# Substitutions in a nanobody against a Streptomyces PKD domain-containing protein

The target is a PKD domain-containing protein from Streptomyces.

Target sequence: TVRAGRPPAGEEPTASFTVFCMQDVCDFDARRSSDPDGDIASYAWDFGDGTGGSGATVSHRYPAAQQNYTVRLTVTDTAGHTGTATRTLQCWNLGTSAFCFPR

Starting nanobody, numbered sequentially along the chain: EVQLVESGGGVVQPGGSLRLSCVASRITRPLFLMAWYRQTPGNQRDWLATIDLGSYTDYADSVKGRFTVSRDNAKNTVYLQMNSLRPEDTALYYCRDVRGDYWGQGTLVTVSS

In silico complex, binder last:
Amino acid sequence: TVRAGRPPAGEEPTASFTVFCMQDVCDFDARRSSDPDGDIASYAWDFGDGTGGSGATVSHRYPAAQQNYTVRLTVTDTAGHTGTATRTLQCWNLGTSAFCFPR
Amino acid sequence: EVQLVESGGGVVQPGGSLRLSCVASRITRPLFLMAWYRQTPGNQRDWLATIDLGSYTDYADSVKGRFTVSRDNAKNTVYLQMNSLRPEDTALYYCRDVRGDYWGQGTLVTVSS
């Protein structure tokens, strides 16, 4: 049996994402997320408005409302360990649409 | 293109107050959303406060209750009243036209311990 050499398997992945919004549509990119022992198996998004998404990159349109949203990314590695990251968006109501930006 | 010029920075003792001003010129459209940020060396700019054209506001938790953003639309000026200043408030302070993504050059605030 092998008993040597490796750091503990299954260290938790690090979730990381960027966001860019054009008015009420925000593009999220999680491809900077990393795992010390392997690849990320899944990306899950909570957009903070009661909706969610999946994938390393996603696009989401926010409602025409005056509201802050906490966006949460959860990444899961091939061993089932998870990591999370969050970012707050401010959305300001323009009437028929919102203008959103990450703070 | 809008031009933003911050002023009012300086050196102040802990517990003191300063009022920053951001004067906008070369305006071609209403400046609906204006914001204040600050930056220390080696770090990203931190958001502090946002104000809309109707003076509705929002604040970062770190400054809520101590800082007040306001605006005088006739003068195209946004203000940041900073009270109860702490050494950790030392930074370069920027105003921003949020929709246009234009920034001023900043005004330095130093709170000496």

All structures and binding outcomes here are computed, and none has been checked by experiment.

## D to E at position 58

This CDR2 substitution makes a poorer predicted binder, so the starting design stays. The binder's D58 forms a hydrogen bond with target N68 and a salt bridge with target R103. E keeps the charge but reaches one carbon farther, which may spoil that geometry, though the candidate cannot be placed reliably enough to tell.

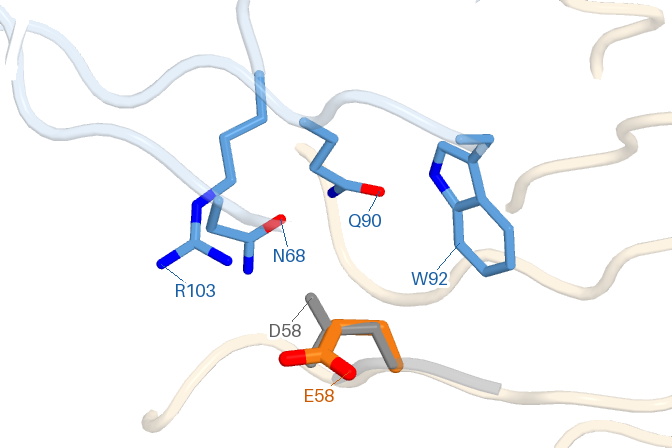
D to E at position 58, overlaid on the earlier pose, with the old side chain gray, the new one orange and target N68, Q90, W92 and R103 blue. In every panel, a dashed line is a polar contact in that particular model; the discussion ignores those that don't recur across predictions.

## D to V at position 52, D to E at 58, R to E at 99, D to N at 101

Computed binding goes down, and the candidate is dropped with its pose uncertain. In the starting binder, D52 in CDR2 rests against target W92, while in CDR3, R99 meets target F99 and D101 has no steady partner. E58 is already unfavorable alone, so the other substitutions cannot be judged.

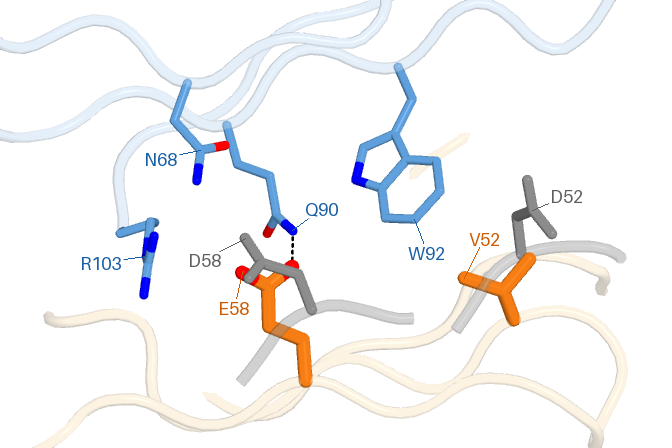
The substitutions at positions 52 and 58, with target N68, W92 and R103.

## D to A at position 52, Y to S at 56, T to N at 57, D to M at 58

With these CDR2 substitutions, predicted affinity rises sharply, and the candidate becomes the best design so far.

The binder's M58 gives up the hydrogen bond and salt bridge of D58 and instead lies against target Q66, Q67, Q90 and W92. A52 keeps the contact with target W92 without bringing a charge to the ring. Where Y56 leaned on target Q66 and W92, S56 makes a hydrogen bond to Q66. Position 57 stays peripheral, with N grazing both of those target residues where T grazed W92.

Nonpolar side chains plausibly suit the tryptophan's surroundings better than two aspartates, but no single substitution can claim the gain.

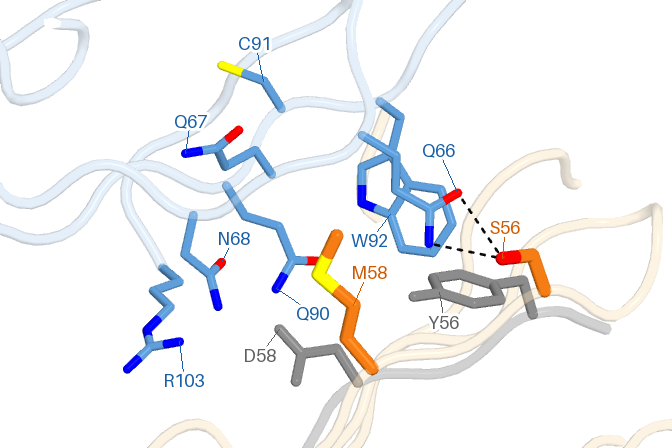
The substitutions at positions 56 and 58, with target Q66, Q67, Q90 and W92.

## A to P at position 52

This candidate underperforms badly in silico and is discarded. The binder's A52 sets a methyl group against target W92. Proline adds a ring and restricts the backbone, which may distort CDR2, but no dependable pose emerges.

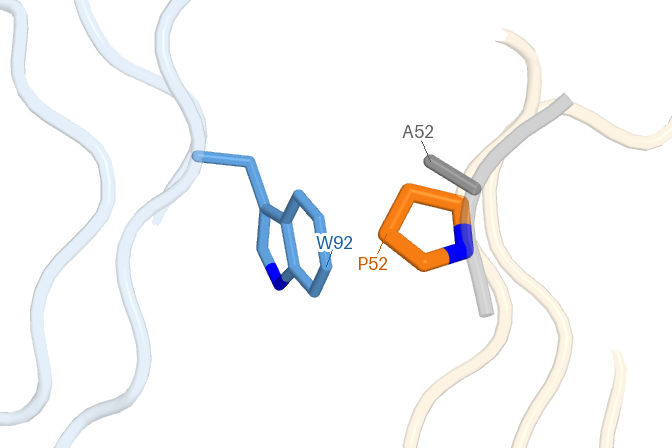
A to P at position 52, overlaid on the earlier pose beside target W92.

## A to V at position 52

Computed binding goes down steeply, so A52 stays. Valine is also nonpolar, yet the modelled complex becomes uncertain. Its branch close to the backbone may be hard to accommodate next to target W92.

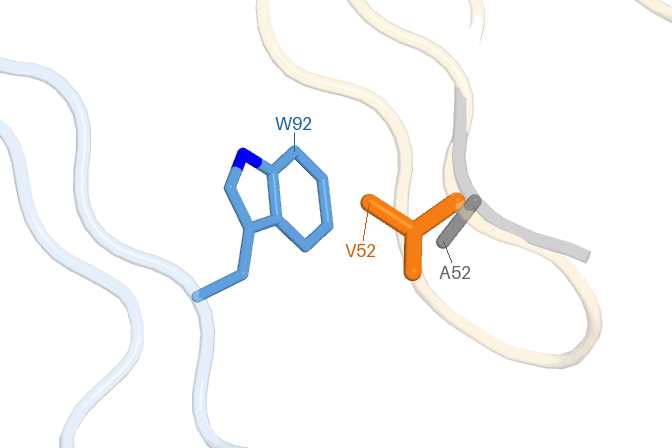
A to V at position 52, overlaid on the earlier pose beside target W92.

## L to F at position 33, R to M at 96

The pair gives a much poorer predicted binder with no settled pose, and neither substitution is kept. The binder's L33, in CDR1, touches target W92 and F99, while R96 in CDR3 only brushes target F101 and P102. A rigid ring might crowd the aromatic patch, although losing the arginine could also matter.

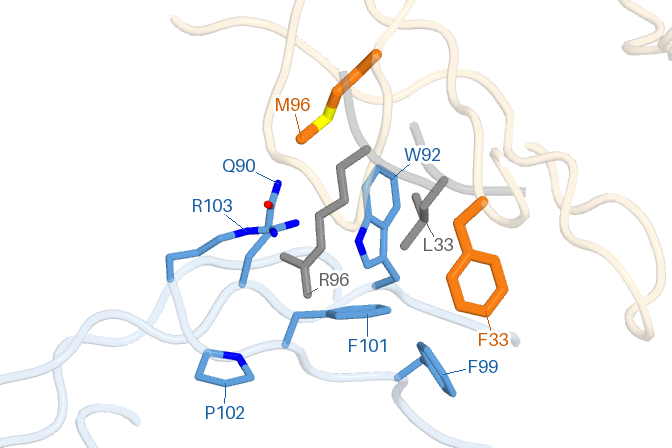
The substitutions at positions 33 and 96, with target W92, F99, F101 and P102.

## L to V at position 33

Predicted affinity falls sharply, and L33 is retained. The shorter V33 still meets target F99 and picks up F101, but loses W92. CDR2 contacts shift too: binder S55 now touches target W92, S56 gains a backbone hydrogen bond to target Q66, and M58 loses target Q67. The new contacts apparently cannot make up for leucine's reach to the tryptophan.

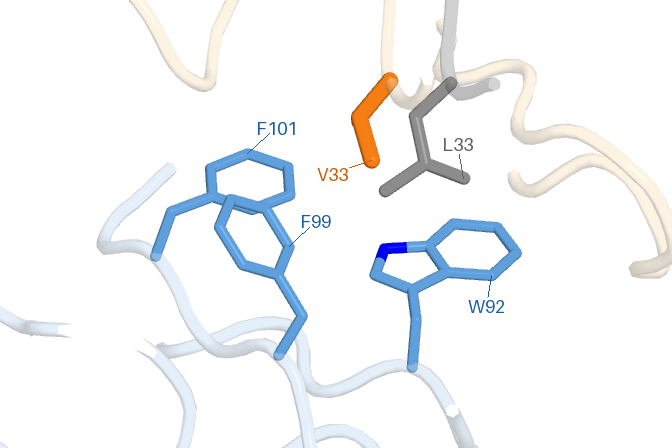
L to V at position 33, with target W92, F99 and F101.

## R to K at position 99

Computed binding holds level, and the best design so far keeps R99. Either binder side chain lies against target F99. Both offer a positive tip on a carbon stem, so arginine's particular head group seems unnecessary.

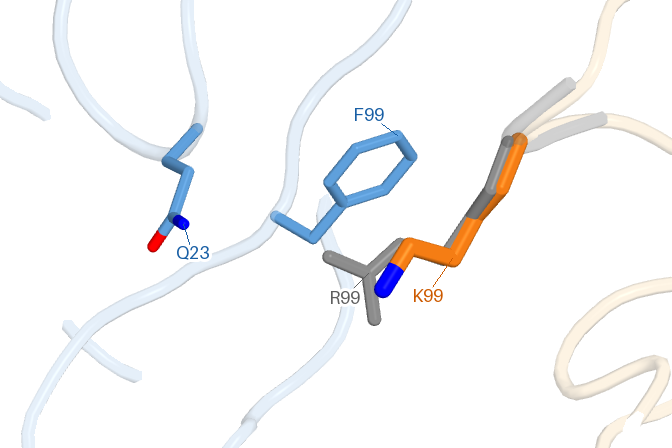
R to K at position 99, with target Q23 and F99.

## F to M at position 32, R to E at 99

This candidate outperforms the best design so far in silico and takes its place. In CDR1, M32 lacks the steady contact F32 had with target L94, but neighboring L33 now reaches that residue. The binder's E99 still lies against target F99 despite the reversed charge, suggesting that the carbon stem supplies the contact. These contacts do not clearly explain the gain or show which substitution provides it.

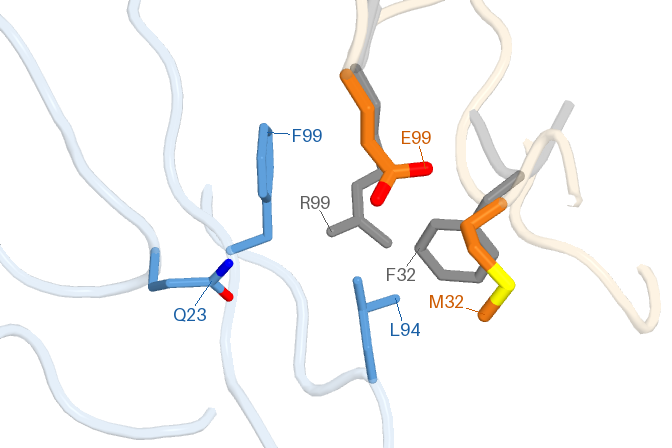
The substitutions at positions 32 and 99, with target Q23, L94 and F99.

## L to F at position 33, T to M at 50, N to D at 57, V to L at 98

Predicted affinity falls a long way, and the candidate is set aside without a trustworthy pose. In the best design so far, L33 spans target W92, L94 and F99, T50 in CDR2 hydrogen-bonds to target Q90 and touches W92, and V98 in CDR3 meets target F101. Enlarging all three may overfill the interface. N57 now bonds to target Q66 through its backbone, which D could in principle also do.

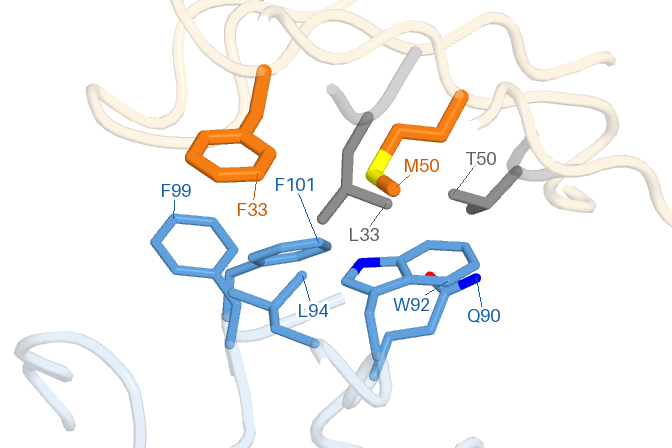
The substitutions at positions 33 and 50, with target Q90, W92, L94 and F99.

## M to S at position 58

On its own, this substitution makes a far poorer predicted binder, and M58 stays. The binder's long, flexible methionine covers target Q66, Q67, Q90 and W92. Serine is short and polar, so it probably leaves that surface uncovered, although its pose is unresolved.

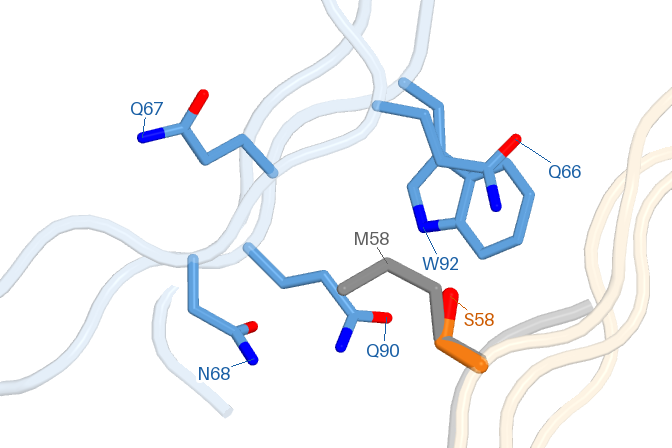
M to S at position 58, overlaid on the earlier pose with target Q66, Q67, Q90 and W92.

## L to I at position 33, T to I at 50, S to R at 56, M to A at 58

Computed binding goes down heavily, no clear pose forms, and nothing is carried forward. I50 lacks the hydroxyl suited to target Q90, R56 replaces a small hydrogen-bond partner of target Q66 with a long charged one, and A58 has little of methionine's reach. I33 also moves the branch of the side chain facing the target's aromatic patch. Any of these could contribute.

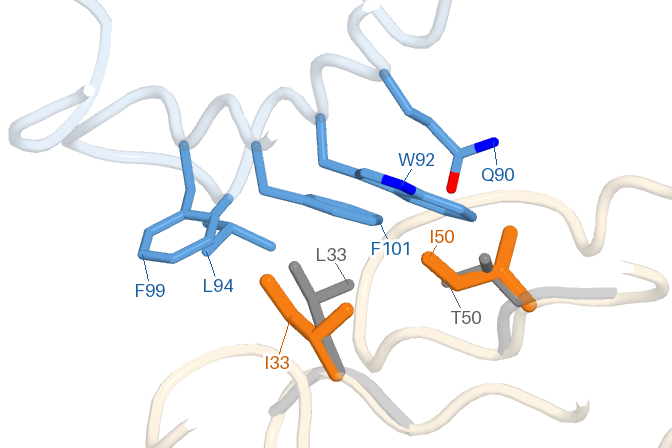
The substitutions at positions 33 and 50, overlaid on the earlier pose with target Q90, W92, L94 and F99.

## T to K at position 50, N to V at 57, M to L at 58, E to D at 99

The candidate strongly underperforms in silico and is dropped, its placement in doubt. K50 brings length and charge to the site by target Q90 and W92, L58 is branched where methionine is straight, and D99 shortens the stem meeting target F99. V57 might strain the backbone that bonds to target Q66. Their effects cannot be separated.

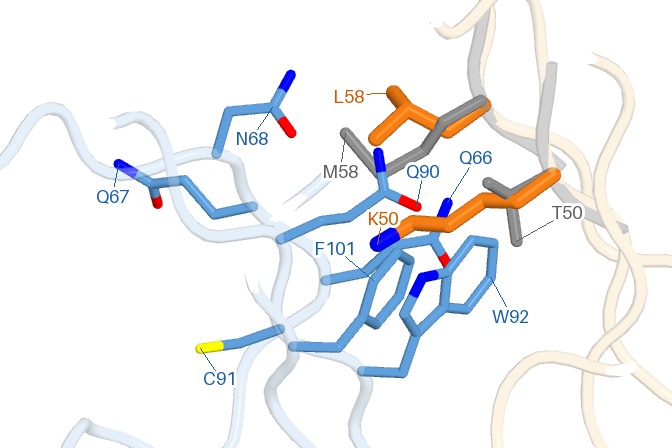
The substitutions at positions 50 and 58, overlaid on the earlier pose with target Q66, Q67, Q90 and W92.

## A to S at position 52, R to E at 96

Predicted affinity falls markedly, leaving the best design so far unchanged. S52 adds a hydroxyl beside target W92, and E96 reverses a charge at the fringe of target F101 and P102. With the pose undetermined, either could be responsible.

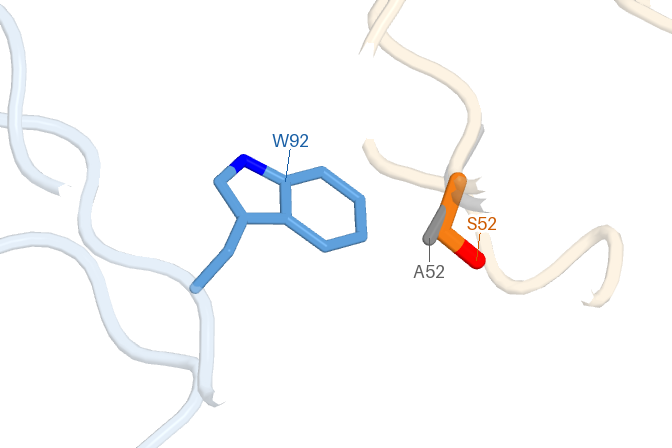
A to S at position 52, with target W92.

## T to S at position 50

Computed binding is essentially unchanged, and T50 stays. The binder's S50 preserves both the hydrogen bond to target Q90 and the contact with W92, while L33 trades target L94 for F101. The shared hydroxyl appears to matter more than threonine's methyl group.

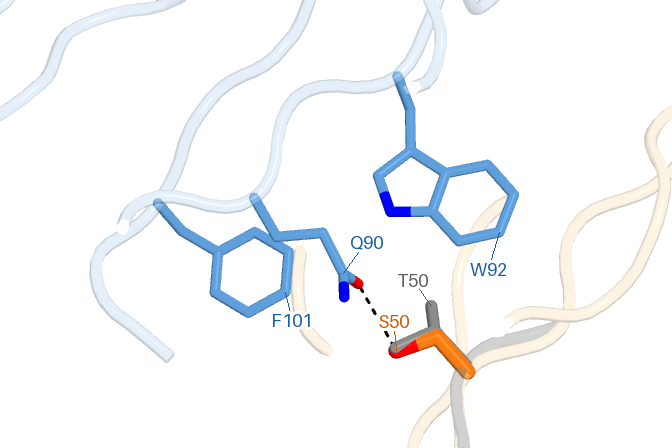
T to S at position 50, with target Q90, W92 and F101.

## A to V at position 52, with M32 and E99 present

In this background too, valine makes a much poorer predicted binder and is rejected. Again the complex has no reliable pose, which supports the idea that a branched side chain fits poorly where binder A52 meets target W92.

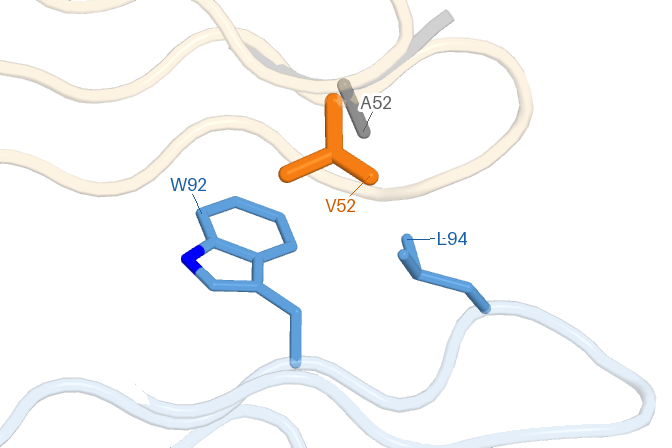
A to V at position 52, overlaid on the earlier pose with target W92 and L94.

## G to N at position 54

Predicted affinity rises, and this candidate becomes the best design so far. Neither G nor N at this CDR2 position touches the target steadily, so direct contacts do not explain the result. Asparagine can adopt turn shapes similar to glycine's with less freedom, and might steady the loop.

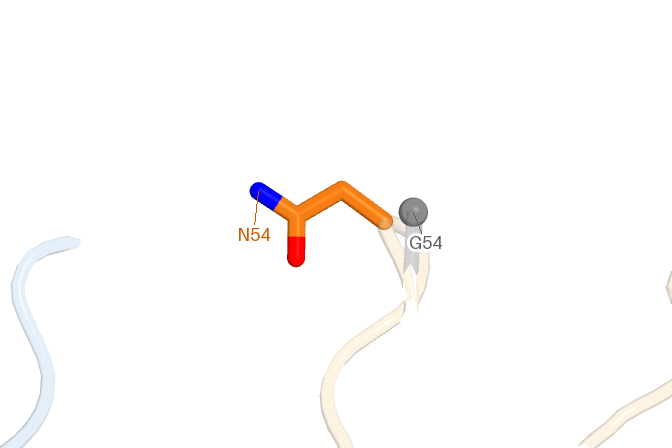
G to N at position 54, with no target residue near enough to be drawn.

## L to M at position 33, S to W at 56, N to F at 57, V to A at 98

Computed binding goes down sharply, and the candidate, whose pose is ambiguous, is discarded. Large rings at binder positions 56 and 57 could disrupt the hydrogen bonds to target Q66. M33 reshapes the contact with target W92, L94 and F99, and A98 offers less surface to target F101. No one cause is isolated.

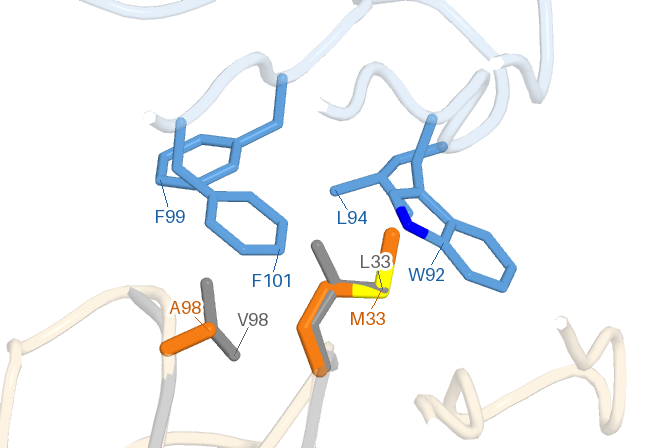
The substitutions at positions 33 and 98, overlaid on the earlier pose with target W92, L94, F99 and F101.

## A to V at position 52, N to G at 54, S to Y at 56, M to E at 58

This combination underperforms severely in silico, yields no firm pose and is not kept. It includes the valine already disfavored beside target W92 and undoes the favorable N54. Y56 also replaces the serine bonded to target Q66, while E58 puts a charge where methionine covers target Q66, Q67, Q90 and W92.

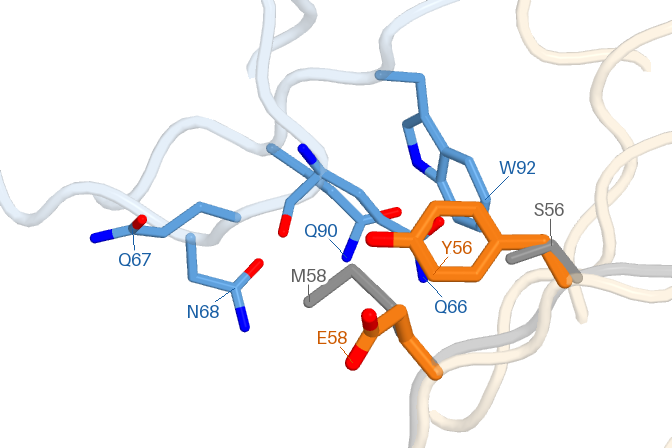
The substitutions at positions 56 and 58, overlaid on the earlier pose with target Q66, Q67, Q90 and W92.

## The resulting design and what the target favors

The overall best design carries M32, A52, N54, S56, N57, M58 and E99. It is a far better predicted binder than the start, with a confidently modelled interface.

Final sequence: EVQLVESGGGVVQPGGSLRLSCVASRITRPLMLMAWYRQTPGNQRDWLATIALNSSNMYADSVKGRFTVSRDNAKNTVYLQMNSLRPEDTALYYCRDVEGDYWGQGTLVTVSS

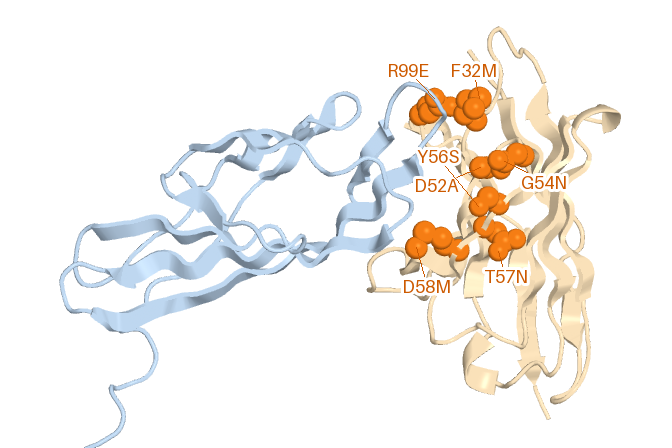
The final complex, with the target pale blue, the binder pale orange and side chains that differ from the start as orange spheres.

The predictions favor a close, largely nonpolar fit around target W92, which sits in a strand, as do nearby Q90, F99 and F101. On the binder, that means a leucine at 33 reaching target W92, L94 and F99, a small alanine at 52, and a long methionine at 58. V98 covers target F101, and in the final model M32 touches target L94. Framework residues Y37 and W47 lie against target R103, with W47 also meeting Q90.

The favored polar contacts come from a small hydroxyl-bearing residue, T or S, at binder position 50 for target Q90, and from S56 and the N57 backbone for target Q66. Binder position 99 meets target F99 with R, K or E, and N is preferred to G at 54.

The clearest substitutions to avoid are V or P at binder position 52, V at 33, and S at 58. Bulky replacements at 33, 50, 56 and 57 also accompany lower predicted affinity, though only in combinations, so that warning is less certain.